# A minibinder against a tryptophan-bearing strand surface

A tryptophan lies among the strands and loops that form the binding site on this target, an IMP dehydrogenase/GMP reductase domain-containing protein from the Bacteroidota/Chlorobiota group. A helical minibinder of 93 residues covers that site. All structures and outcomes described here are computed rather than measured, with effects on binding inferred from models of each complex.

Target sequence: MKNLENISNGYSLTYDDISIIPDKISEIDHRSDCDTSEEFLGVKLDVPIIASPMNTVCGGRMADTLSQMKCLGIIHRFNSPEEQIYELNFGNLPHSEYRSAAIGISIDKDIDRLKLIADQGVKIICIDVANGGSRMIERFIHASSGIISSYQLKVIAGNVASYDTTVFLIDLGVDAIRVGIGSGAMCSTSVKSAIGIGQVDAIIRALRAKAEKQSNVKIIADGGINTPGAMCKALALGCDAVMFGRVLAGTEEAPGDVLKYNNQRWKKYCGSASFAVKQDNKSYIEGEESLVPYKGAVSKIIREYIEGLQSSMSYLNSRNLKEYRSNAGFVRLTSHAFNERKPQV

Starting binder sequence: MKYSDEELKEYFREYAELLVKLRDQLIKEQGFVPKSKKFYDYFKKNAPEEFKILIELLKQANQEVSYYFQQLLEDKGFNSKLFIYLLKYVDEH

The target's tryptophan, Trp266, meets Gln63, Ser66 and Tyr67 from binder helix 4, and Phe83 and Leu87 from helix 5. Target residues Tyr261 to Gln264 lie on one flank and Glu289 to Pro293 on the other. Each candidate carries two substitutions in the binder and is compared with the parent, the best design at that point.

## The helices over Trp266

The first candidate, Y67W with D91W, is expected to be a far weaker binder than the starting design. In the parent, Tyr67 hydrogen-bonds to target Arg246 and lies against Trp266, Val292 and Pro293, while Asp91 rests on target Tyr261 and bonds to the backbone of Asn262. The variant cannot be placed reliably on the target. Tryptophan is larger than either residue and lacks their side-chain oxygens, so either substitution could spoil the fit.

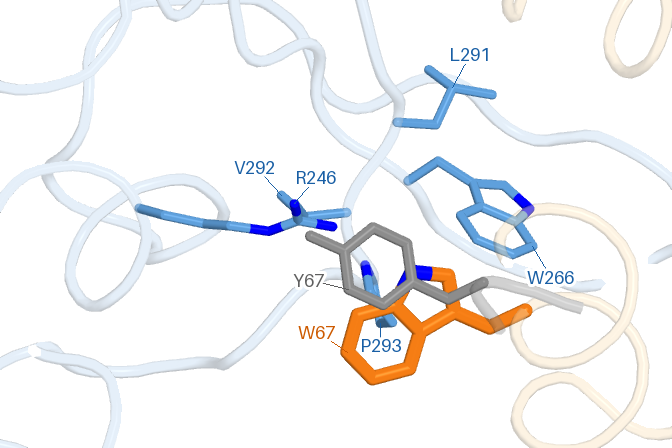
Y67W is shown near Arg246, Trp266 and Pro293, with the old side chain in gray, the new one in orange and target residues in blue. In every panel, a dashed line is a polar contact in that particular model; the text goes by what most predictions agree on, which may be fewer bonds.

Pairing Y67M with N79W makes the design much less likely to bind, by the model. No dependable binding geometry emerges. Methionine offers neither the ring nor the hydroxyl of Tyr67, whereas the binder's loop residue Asn79 only grazes target Ser274. Both replacements of Tyr67 accompany large losses, which suggests that the tyrosine matters, although neither is tested alone.

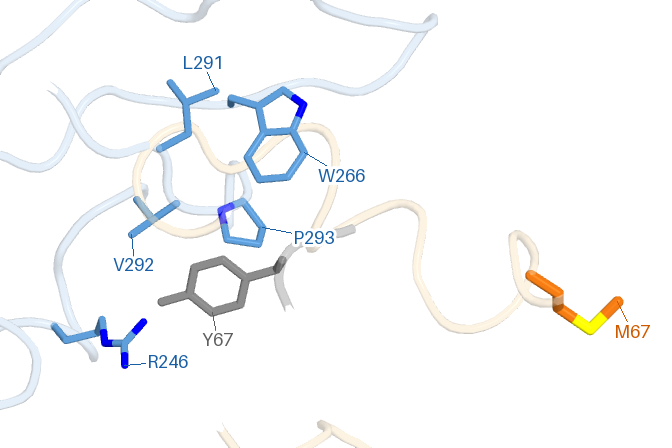
Y67M, laid onto the parent's pose, is shown with target Arg246, Trp266 and Pro293.

N62D with S66L is expected to leave affinity about the same, and the parent is retained. Binder position 62 brushes target Gln264 as either asparagine or aspartate, and Leu66 lies against target Trp266 as serine does. A backbone hydrogen bond from binder Leu58 to target Asn262 disappears. There seems to be room for a larger nonpolar side chain at position 66, with no evident benefit in this pairing.

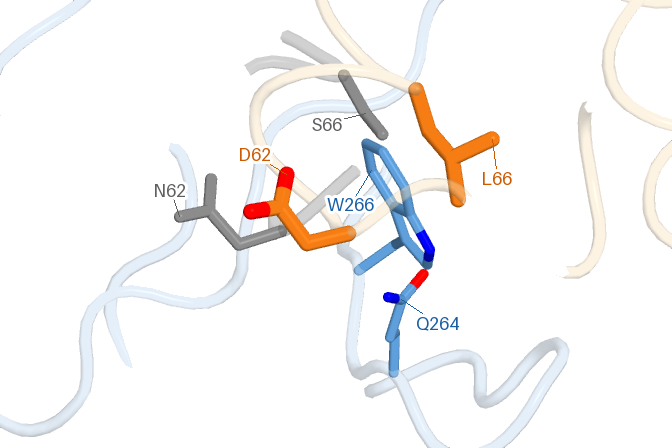
S66L and N62D are shown beside target Gln264 and Trp266.

The candidate carrying P34L and A61Q is expected to be a weaker binder. Position 34 makes no consistent contact with the target before or after. Gln61 keeps the alanine's backbone hydrogen bond to target Gln264 and adds contact with Asn262, but binder Ser66 loses its contact with Trp266. Either loop substitution may shift how helix 4 sits.

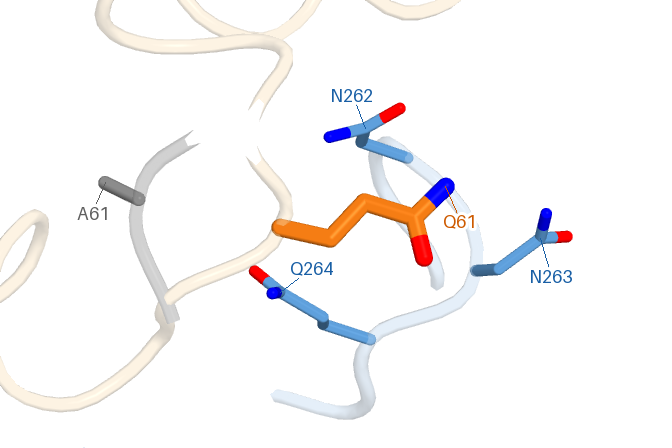
A61Q is shown with target Asn262, Asn263 and Gln264, the parent binder being laid onto the new pose.

## Along the strand from Glu289 to Leu291

Together, S80H and I84Y are expected to reduce affinity sharply. The parent's Ser80 hydrogen-bonds to the backbone of target Glu289 and touches Ser290, and its Ile84 fits against Glu289 and Leu291. The model finds no convincing arrangement for the variant. Helix 5 runs close to the strand here and plausibly lacks room for one or both rings.

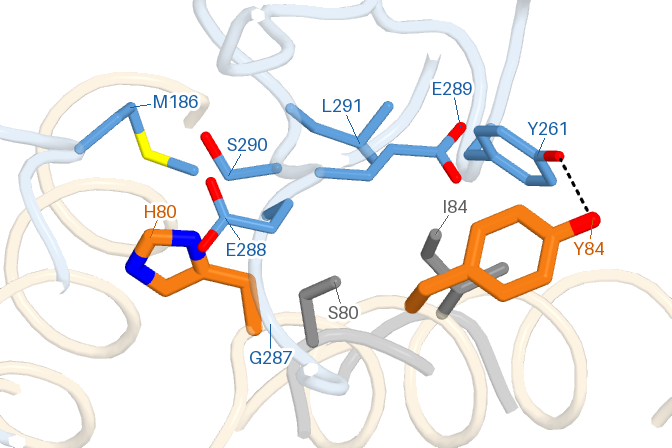
S80H and I84Y are shown along target Glu289, Ser290 and Leu291.

With Q71K and E74D, the design is far less likely to bind, by the model. In the parent, Gln71 has no stable target contact and Glu74 hydrogen-bonds to target Ser290. The variant's placement is too uncertain to reveal new contacts. The shorter aspartate might hold its charge in an unsuitable spot, or the added lysine might be responsible, but the contacts do not settle this.

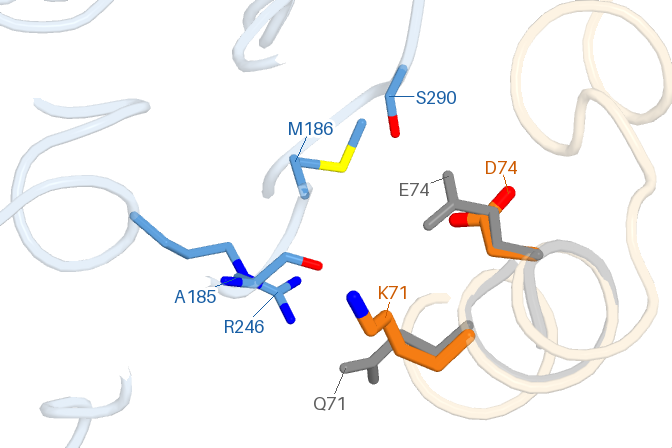
E74D and Q71K, laid onto the parent's pose, are shown with target Met186, Arg246 and Ser290.

A much weaker binder is also expected from F83E with D91P. The parent's Phe83 spans target Trp266 and Leu291, a nonpolar surface where burying a glutamate should be costly. Proline removes the carboxylate of Asp91 beside target Tyr261 and Asn262 and may distort the end of helix 5. Either effect could explain why no reliable complex is predicted.

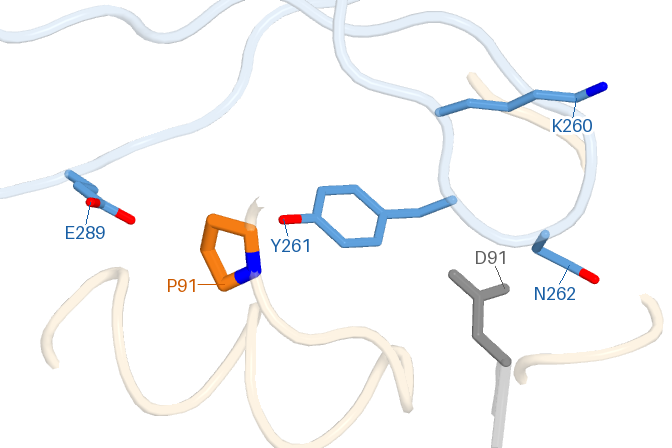
D91P, laid onto the parent's pose, is shown near target Lys260, Tyr261 and Asn262.

S80K combined with L87I is expected to reduce affinity greatly. Again, the variant has no trustworthy placement. Lysine puts a long side chain where serine sits close to target Glu289 and Ser290, echoing the possible crowding by histidine. Isoleucine branches nearer the backbone than leucine and may also fit less well against target Tyr261 and Trp266.

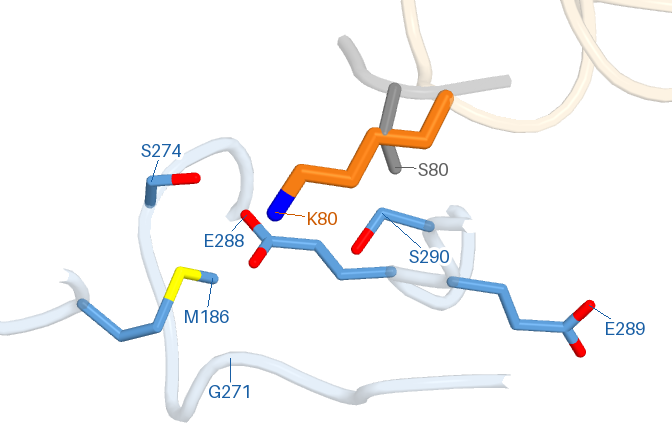
S80K is shown among target Met186, Glu288, Glu289 and Ser290.

The candidate with P34N and E74I is expected to be a stronger binder, and it becomes the parent. Asn34 lightly touches target Glu286, where proline has no lasting contact, and Ile74 trades the hydrogen bond to target Ser290 for a glancing contact. That bond thus appears dispensable, so its loss alone would not explain the result with E74D. Removing a charge near the interface or freeing the loop from proline may help, but such faint contacts do not account for the gain.

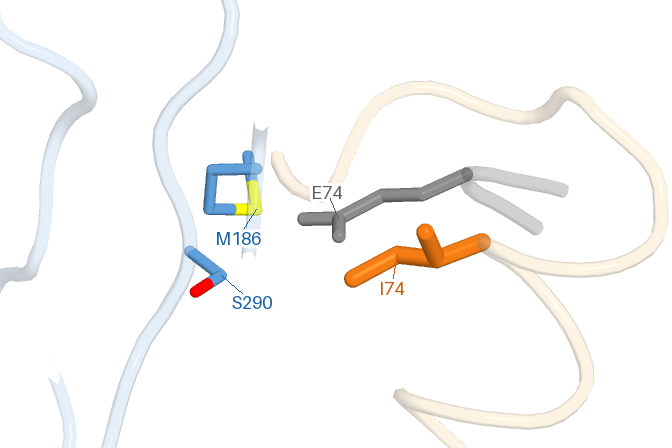
E74I is shown beside target Met186 and Ser290.

Adding S80G and K88E is expected to enhance affinity further, and both are carried forward. Gly80 gives up the serine's contact with target Ser290 and forms a backbone-to-backbone hydrogen bond with Glu289. Glu88 lies against target Tyr261, as lysine does. Elsewhere, binder Lys81 gains contact with Glu289, and binder Lys59 gains a backbone hydrogen bond to Asn262. Glycine may let helix 5 approach the strand more closely, which fits the losses seen with histidine and lysine at position 80, although the charge reversal at position 88 may also contribute.

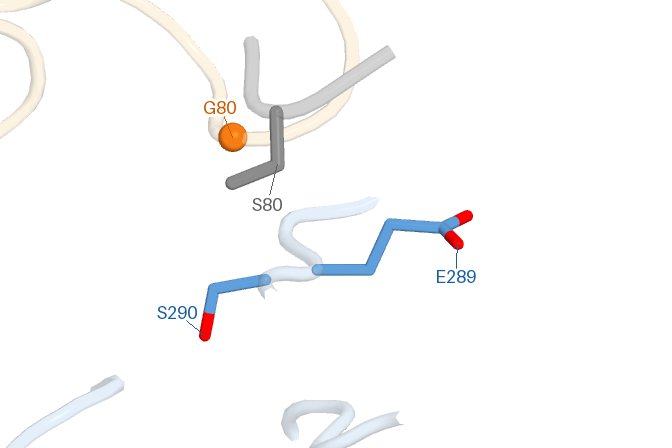
S80G is shown next to target Glu289 and Ser290.

## Polar contacts and the flanking loops

Against this new parent, K35P with Q63E is much less likely to bind, by the model. Lys35 only skims target Tyr284 and Glu286, and Pro35 settles against Tyr284. Glu63 retains the glutamine's contacts with target Gln264, Trp266 and Pro293 but loses its hydrogen bond to the backbone of Arg265. An amide can donate a hydrogen bond to a backbone carbonyl and a carboxylate cannot, which offers a likely explanation, though the proline may share responsibility.

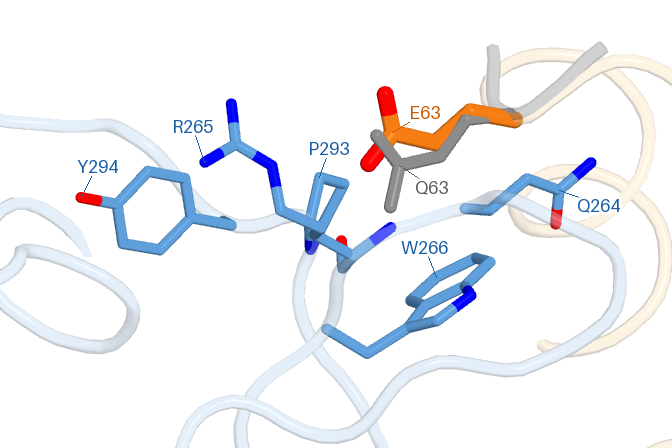
Q63E is shown with target Gln264, Arg265, Trp266 and Pro293.

L58S and D91F are expected to yield a far weaker binder. Ser58 loses the leucine's backbone hydrogen bond to target Asn262 and scarcely reaches that residue. Phe91 contacts target Tyr261 and Asn262 but lacks the aspartate's hydrogen bond. Binder Lys59 also loses its bond to Asn262, and Val90 its packing there. The hold on this target loop appears to loosen as a whole, and an added aromatic ring does not compensate.

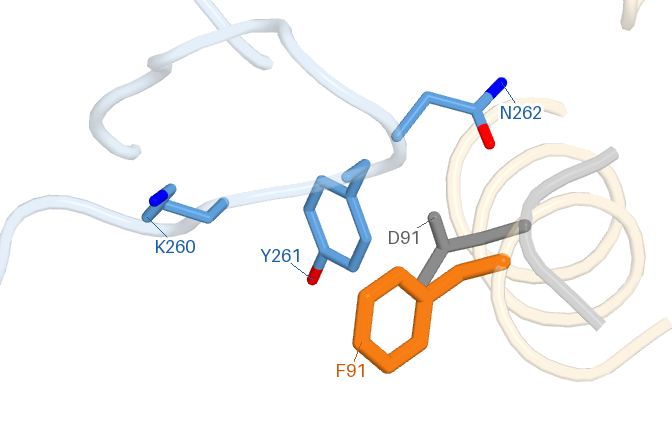
D91F is shown beside target Lys260, Tyr261 and Asn262.

The pair Q70E and V90T is expected to reduce affinity. Glu70 preserves the glutamine's contacts with target Ser290 and Leu291, including a hydrogen bond to the Leu291 backbone. Thr90 replaces the valine's packing against target Asn262 with a hydrogen bond, while binder Lys59 loses its own bond to that residue. The cost may come from this rearrangement or from partly burying a new charge at position 70.

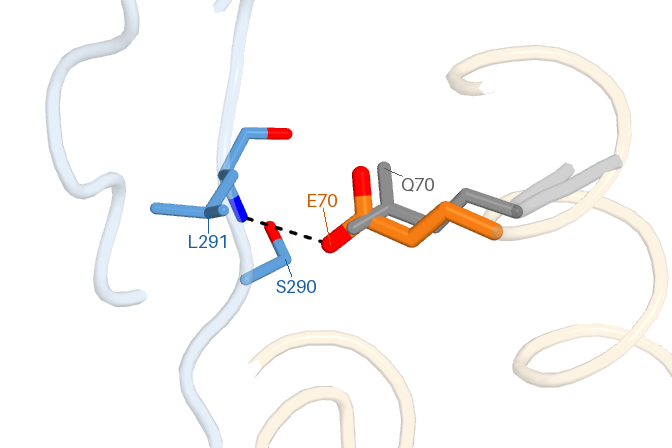
Q70E is shown against target Ser290 and Leu291.

S36Y with N79R leaves the design far less likely to bind, by the model. In the parent, Ser36 hydrogen-bonds to target Glu286 through both backbone and side chain, and Asn79 bonds to the backbone of target Gly287. Tyr36 has no persistent target contact. Arg79 forms a salt bridge with target Glu288 in place of the asparagine's bond, and binder Lys81 loses contact with Glu289. Short polar side chains seem to suit this loop better, even though the arginine finds a charged partner.

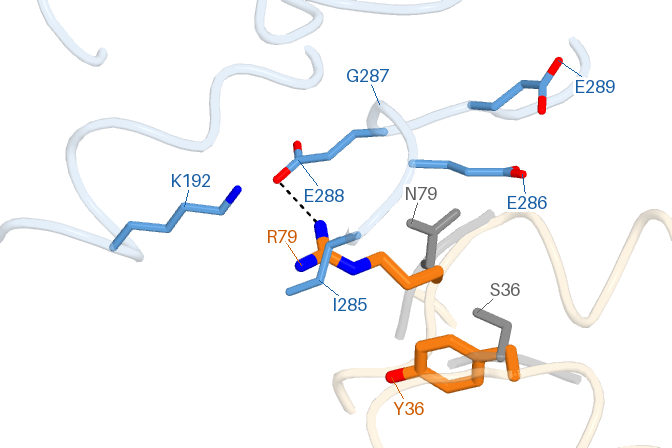
N79R and S36Y are shown with target Glu286, Gly287, Glu288 and Glu289.

## The interface as a whole

The best design carries P34N, E74I, S80G and K88E. It is expected to be a far stronger binder than the starting design, and its interface is predicted with confidence.

Final binder sequence: MKYSDEELKEYFREYAELLVKLRDQLIKEQGFVNKSKKFYDYFKKNAPEEFKILIELLKQANQEVSYYFQQLLIDKGFNGKLFIYLLEYVDEH

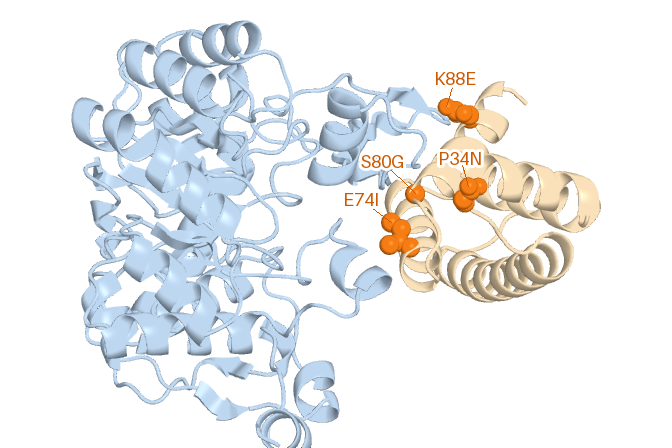
The final complex is shown with the target in pale blue, the binder in pale orange and the side chains that differ from the start as orange spheres.

The predictions favor a binder that covers target Trp266, Leu291 and Tyr261 with well-fitted aromatic and aliphatic side chains: Tyr67, which also bonds to target Arg246, together with Phe83, Ile84 and Leu87. Around this core, they favor hydrogen bonds to the target backbone from the neutral amides of Gln63, Gln70 and Asn79, and from Asp91. Binder Ser36 holds target Glu286, while the backbone at binder positions 58, 59 and 61 engages Asn262 and Gln264, supported by Val90.

Because substitutions come in pairs, preferences at single positions remain inferences. The favored combination has glycine at 80, isoleucine at 74, asparagine at 34 and glutamate at 88, and positions 62 and 66 appear tolerant. The models argue against bulk at 36, 79, 80 and 84, negative charge at 63, 70 and 83, and replacement of Tyr67 or Asp91. They also disfavor new side-chain contacts that come at the expense of hydrogen bonds to the target's loops.